# A minibinder along the sheet edge of a Leptospira thioesterase

We start with an 84-residue minibinder lying against a thioesterase from Leptospira.

The target: MARIIIDIPDKLVFETSLSVRISDINFAGHLAHDAILTLTHECRARFFHSHGWTEINVEGKGIVVSDVAIVYKSEAFFPDDLQMRLYVDQISKKSFDMIYVITHKQDGKEIARAKTAIVFFDYSERKASSIPEVFLKVIQ

The starting design: GEDDWTARATLSRSPPLGRPMVTVTLTRRDGGELVTFIFNFFPDDDDDLALPYEGPSAAAEFVSRRQLAAVRRLAREVLRAARR

Structure prediction before any mutation:
Amino acid sequence: MARIIIDIPDKLVFETSLSVRISDINFAGHLAHDAILTLTHECRARFFHSHGWTEINVEGKGIVVSDVAIVYKSEAFFPDDLQMRLYVDQISKKSFDMIYVITHKQDGKEIARAKTAIVFFDYSERKASSIPEVFLKVIQ
Amino acid sequence: GEDDWTARATLSRSPPLGRPMVTVTLTRRDGGELVTFIFNFFPDDDDDLALPYEGPSAAAEFVSRRQLAAVRRLAREVLRAARR
């Protein structure tokens, strides 16, 4: 099976800075693999918040993350300052991909990339729904 | 191949509604890569996996069809064991 390659698309939609917290550190003393998932969730939540949304309420619809691929490039340590950049790709009627690039803020060294599949969802009908138009205006 | 990866399944609750959620994570043995598949189950659909979307995925292209089938089977086994 080939190595995972996550290409960075052109459309940057959001960026934010955060510091590695001690709770992000694994037994071996560096940023844990599962902490990358937590950091991507934080970045995504901040993106939604910056537009007055939540992950469960964009005009009454929410999102579900269906899968994730992560490539870990280098280590990070407490209390490193990180830059998170969020990109969007593969926009369809009901779904799109989010791509995260995590770097050290000081020198730009890449720590990790993540790619997630996002589906808009109507929880009351228990099925995928169209992406709300106000959301499309932000990610297109 | 498949020998380059280890698999881990976890059961949790979906954050929005507290519904059962199974994640199956494949981690490359060198630790540099992982893939996670997320299966949401609704309590009223006890006999079937309730996937939020069956279209294209961000991660399925990185695994074989046989691996993906095994991942789905493992997720169903985890849910069934938890219902005992």

The binder's third strand runs along the edge of a target sheet, with L34, T36 and I38 pairing backbone to backbone with the target's I70, V68 and S66. At one end, the binder's E33 and D30 form salt bridges to the target's R3. At the other, a binder loop carrying L17 reaches the target's Y123. A longer loop crosses the face of the sheet, near the target's D67 and V119.

All the structures here are modelled, and every verdict on binding is a prediction drawn from the modelled interface, with nothing measured. Each mutant changes the binder and is compared with the reference, our best design so far.

## The pairing strand and its flanks

If E33A and A58Y were made together, binding would probably be compromised. Alanine gives up the glutamate's salt bridge to the target's R3 and hydrogen bond to the I4 backbone. The tyrosine reaches the target's I5 backbone, but loses alanine's fit against T116 and A117. Either change could be responsible.

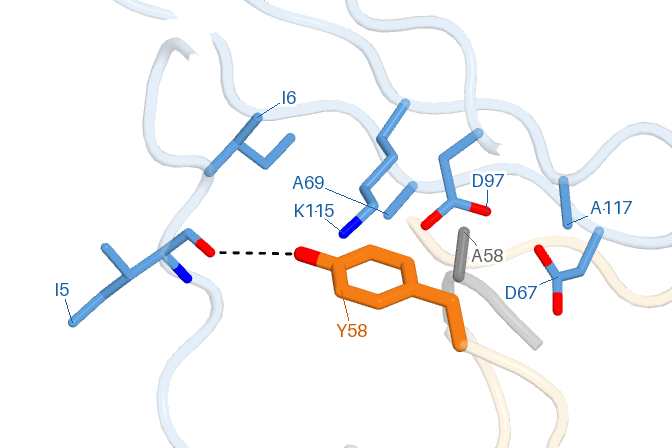
A58Y near the target's I5, D67, A69 and K115, with the old side chain gray, the new one orange and target residues blue. Throughout, dashed lines are the polar contacts of just the one model drawn; the text follows the consensus of the predictions, so the two can differ.

Under F37K and N40M, predicted affinity goes down sharply. The phenylalanine rests against the target's D67, whereas lysine only grazes V68 and A69. Methionine gains contact with the target's V65 and S66, but the binder shifts and its G32 unpairs from the target's Y72. Trading a ring for a charge beside nonpolar residues may be costly.

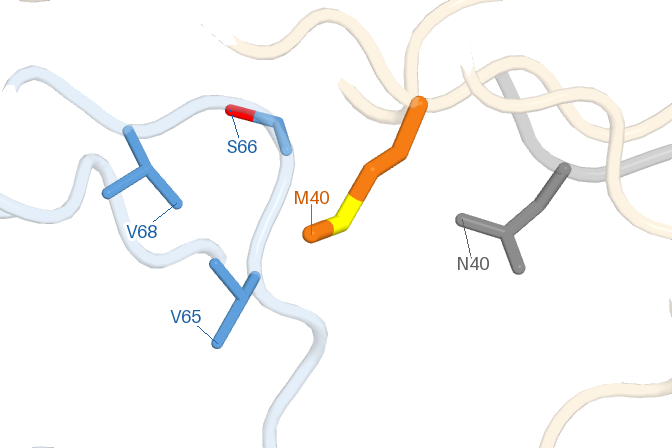
N40M beside the target's V65, S66 and V68, with the old binder laid onto the new pose.

The predicted consequence of R19I with F62W is preserved binding. Isoleucine removes a positive charge near the target's R126 and makes no lasting contact. Tryptophan covers the target's I4 and A69 as phenylalanine does, so the larger ring seems to add little.

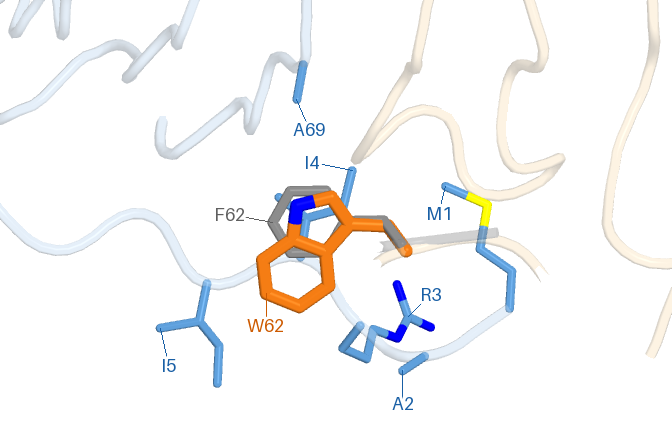
F62W among the target's R3, I4, I5 and A69.

In the modelled complex, the E33Q mutant is predicted to bind more favorably than the reference. Glutamine loses the salt bridge to the target's R3, but still lies against R3 and I4, keeps the hydrogen bond to the I4 backbone, and adds V71. The binder resettles, bringing its L17 onto the target's F121. Perhaps a neutral amide keeps the useful reach while freeing the strand to sit better. This becomes the reference.

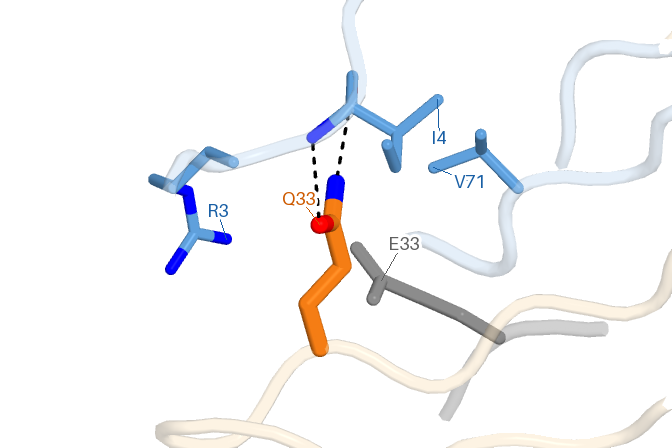
E33Q with the target's R3, I4 and V71, the old binder laid onto the new pose.

## The loops and the register of the strand

It seems that S14D with Y53N is favorable to predicted binding. Neither serine nor aspartate at 14 has a lasting target contact. At 53, tyrosine lies on the target's S95 and V119; asparagine keeps V119, and its backbone bonds to S66. A smaller residue may let the loop settle, though we cannot separate the two changes. Both are carried forward.

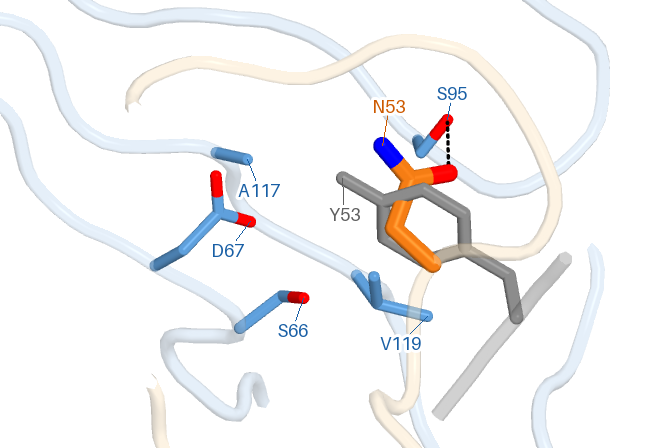
Y53N near the target's S66, S95 and V119.

With G18R, we get predicted parity. Glycine skims the target's V64 and Y123, while arginine puts a positive charge near R126. Any repulsion appears tolerable, and the reference stands.

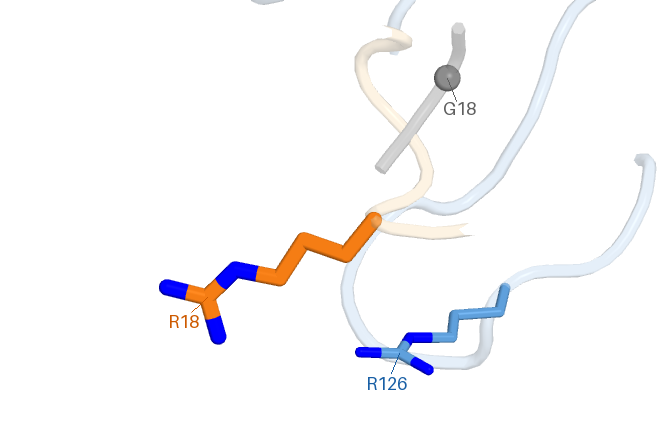
G18R and the target's R126, with the old binder laid onto the new pose.

If S12A, G18R and G31D were combined, binding would probably be badly compromised. None of the new side chains holds on to the target, but look at the strand. In the reference, the binder's L34 and T36 now pair with the target's Y72 and I70. Here they slip two residues, back to the starting partners I70 and V68.

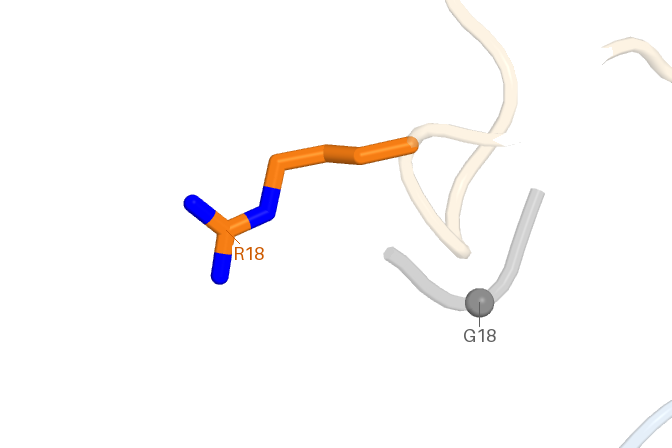
G18R, with the old binder laid onto the new pose and no target residue close enough to draw.

Under L17A and P56N, predicted affinity holds steady. Alanine keeps the leucine's contact with the target's Y123 but loses R126. Where proline has no lasting contact, asparagine hydrogen-bonds to the target's S95, D97 and Q90 backbone. The binder's N53 meanwhile lets go of the target's S66 and V119, so gains and losses may cancel.

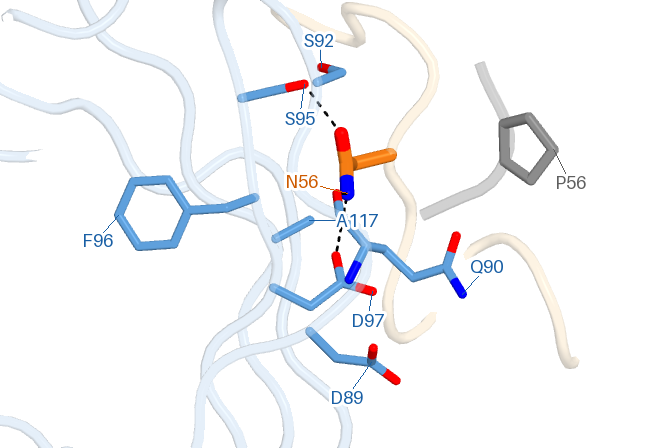
P56N among the target's Q90, S95, F96 and D97, with the old binder laid onto the new pose.

The predicted consequence of L17A, G18R and G31D is greatly weakened binding. A17 hardly reaches the target's Y123, R18 and D31 hold nothing, and the strand slips again. L17A and G18R are each tolerated in other mutants, which casts suspicion on G31D.

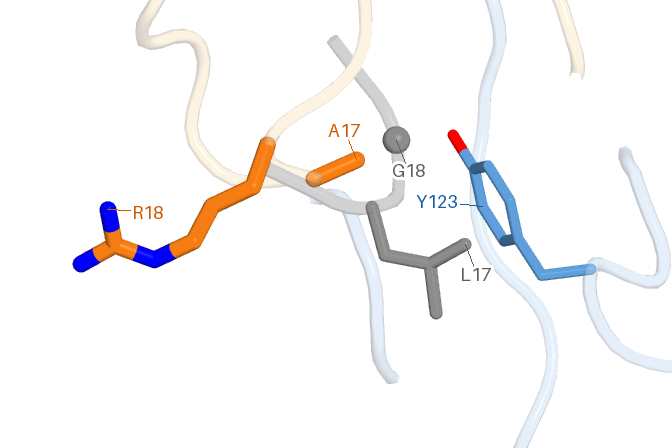
L17A and G18R near the target's Y123, with the old binder laid onto the new pose.

In the modelled complex, the mutant with P56N alone is expected to bind as favorably as the reference. Asparagine again bonds to the target's Q90, S95 and D97, and the binder's E54 takes over the target's V119 from P52 and N53. The loop apparently trades one grip for an equivalent one.

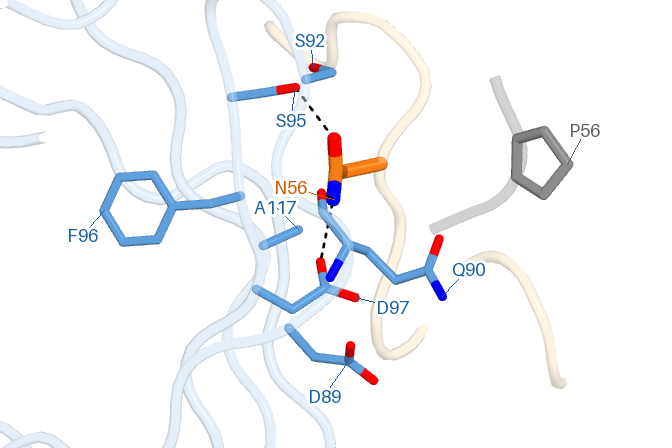
P56N beside the target's Q90, S95 and D97, with the old binder laid onto the new pose.

G31D with P43E and R80A seems strongly unfavorable to predicted binding. None of these positions has a lasting target contact before or after, yet the strand returns to its starting register. G31D is common to these slips, although never tested alone. Glycine permits backbone angles that other residues resist, and the turn leading into the strand may need them.

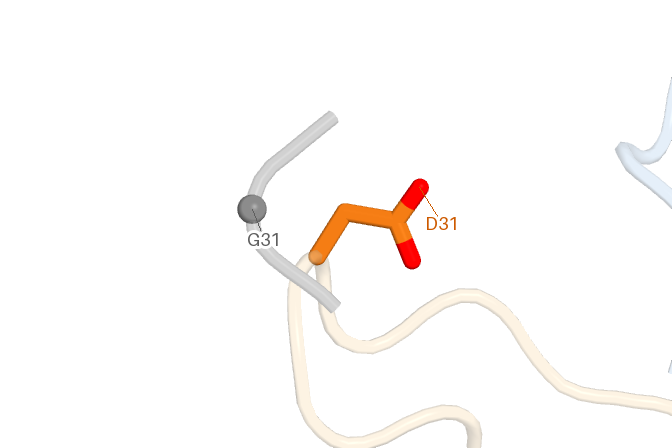
G31D, with the old binder laid onto the new pose and no target residue within drawing range.

With G18R, P43E and P56N, we get a predicted affinity gain. R18 sits near the target's R126, and position 43 stays clear of the target. N56 makes its familiar hydrogen bonds and adds the target's S92. Since G18R and P56N are each neutral alone, the gain may come from P43E or from the combination; the contacts do not settle it. All three enter the reference.

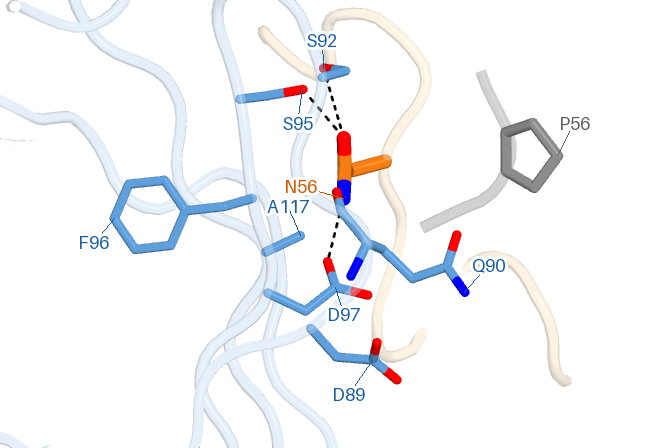
P56N with the target's Q90, S92, S95 and D97, the old binder laid onto the new pose.

## The sheet edge and the surfaces around it

If T36E were made, binding would probably be unaffected. Like threonine, glutamate pairs through its backbone with the target's I70, and both touches and hydrogen-bonds to Y72. Either polar side chain seems to serve.

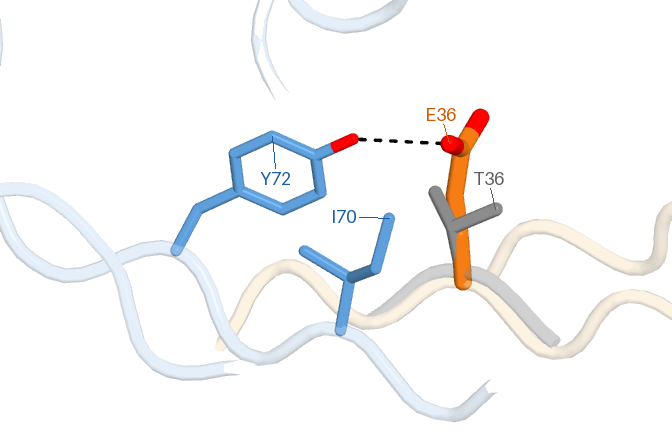
T36E beside the target's I70 and Y72.

Under L17Y and R19E, predicted affinity goes down. Leucine nestles among the target's V64, F121, Y123 and R126, while tyrosine keeps only Y123. Glutamate removes a like charge near the target's R126 but forms no salt bridge. The ring may fit this patch poorly, though the charge reversal could also contribute.

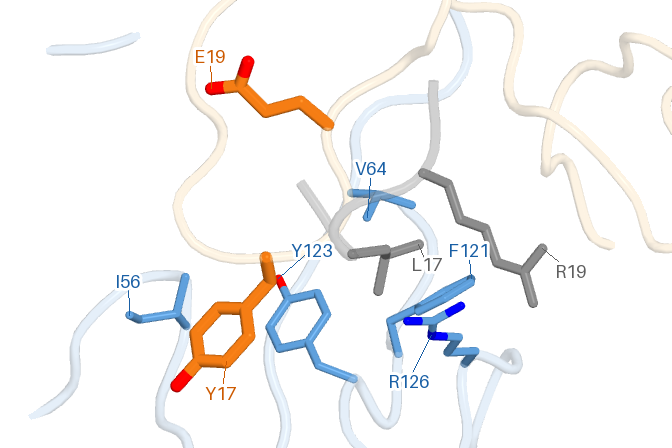
L17Y and R19E near the target's V64, F121, Y123 and R126.

The predicted consequence of R19F, Q33E and N56R is much weaker binding. F19 only brushes the target's R126. E33 restores the salt bridge to the target's R3, and R56 forms one with D97 while losing S92. The binder shifts, pulling its L17 off the target's V64 and F121. Undoing the helpful E33Q is a plausible part of the cost, and the new salt bridges do not rescue this mutant.

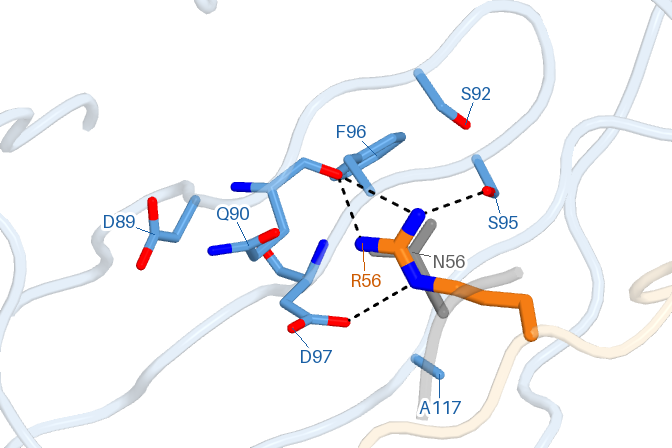
N56R among the target's Q90, S92, S95 and D97.

In the modelled complex, the F42V mutant is predicted to bind as favorably as the reference. Valine loses the ring's contact with the target's V64, but the binder's P16 picks it up, which may compensate.

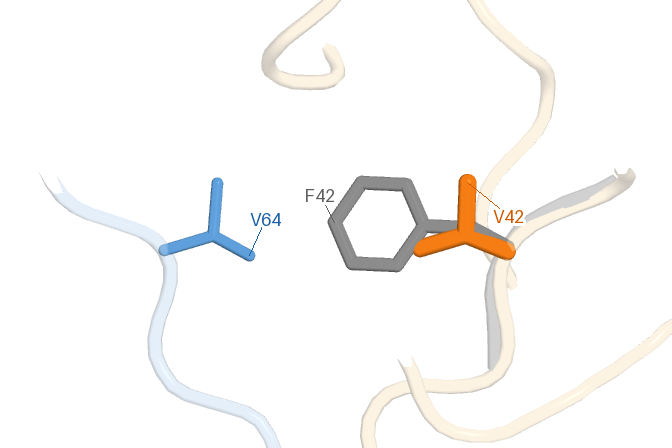
F42V and the target's V64.

It seems that D4K, N40V and E54Q together are very unfavorable to predicted binding. Lysine loses the aspartate's contact with the target's M1. Valine loses the asparagine's bonds to the target's V65 and S66. Q54 stays with the target's A128 but leaves K94, S95 and V119. The strand also slips, and with several anchors gone we cannot blame just one change.

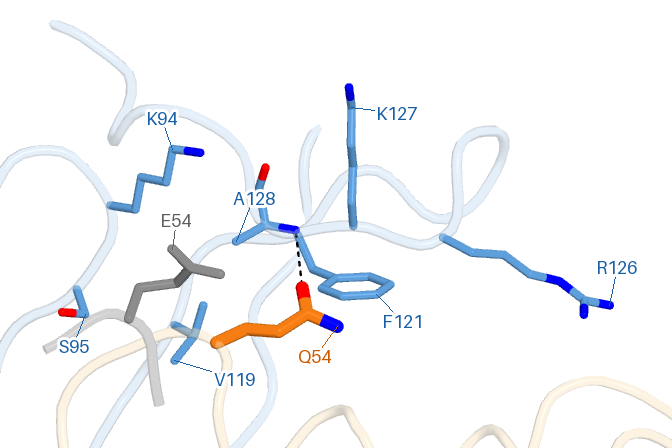
E54Q near the target's K94, S95, V119 and A128.

With R19V, N53G and N56R, we get a large predicted affinity loss. V19 just skirts the target's R126, and glycine gives up N53's light touch on the target's S66 and V119. R56 again bridges to the target's D97 but loses F96, and the strand falls back to its starting register. The long arginine or a floppier loop could be unsettling the pose.

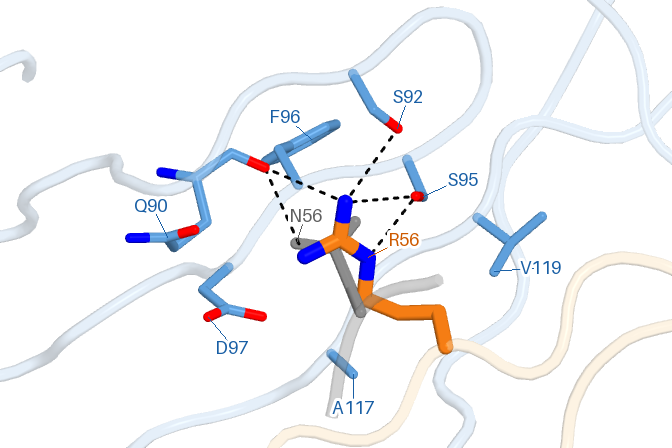
N56R beside the target's Q90, S92, S95, D97 and A117.

## What the target wants

The best design carries S14D, G18R, E33Q, P43E, Y53N and P56N. Its modelled interface is confident, and it is predicted to bind far better than the start.

Its sequence: GEDDWTARATLSRDPPLRRPMVTVTLTRRDGGQLVTFIFNFFEDDDDDLALPNEGNSAAAEFVSRRQLAAVRRLAREVLRAARR

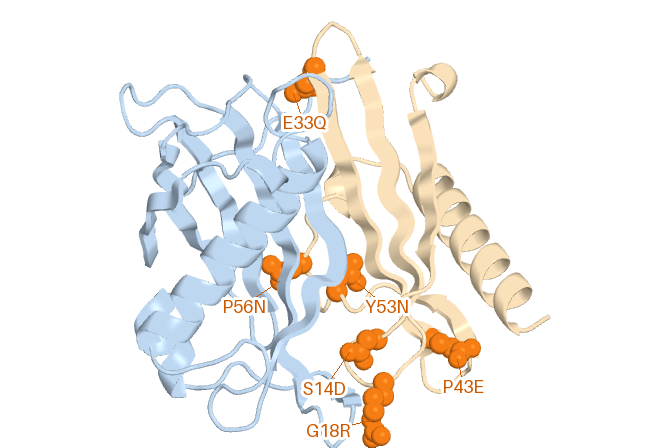
The final complex, with the target pale blue, the binder pale orange and the side chains that differ from the start as orange spheres.

The predictions favor, above all, a strand in a particular register: the binder's L34, T36, I38 and N40 paired with the target's Y72, I70, V68 and S66. They favor neutral glutamine at binder position 33, reaching the target's I4 backbone and V71, which is the one gain traced to a single change. Position 36 accepts threonine or glutamate.

On the flanks, the favored design places leucine at 17 against the target's V64 and F121, and aromatic rings at 37 and 62 over the target's I4 and A69. Its long loop sets E54 against the target's K94 and V119, and a compact amide at 56 among S92, S95 and D97, though that amide brings no predicted gain alone. The backbone of binder residues 58 to 60 holds the target's D67, while E61 bridges to K115.

The predictions argue against aspartate in place of the binder's G31, arginine at 56, tyrosine at 17 or 58, and replacing F37 or N40, although that evidence all comes from combined changes. More broadly, they discourage chasing a salt bridge at the expense of the way the strand sits.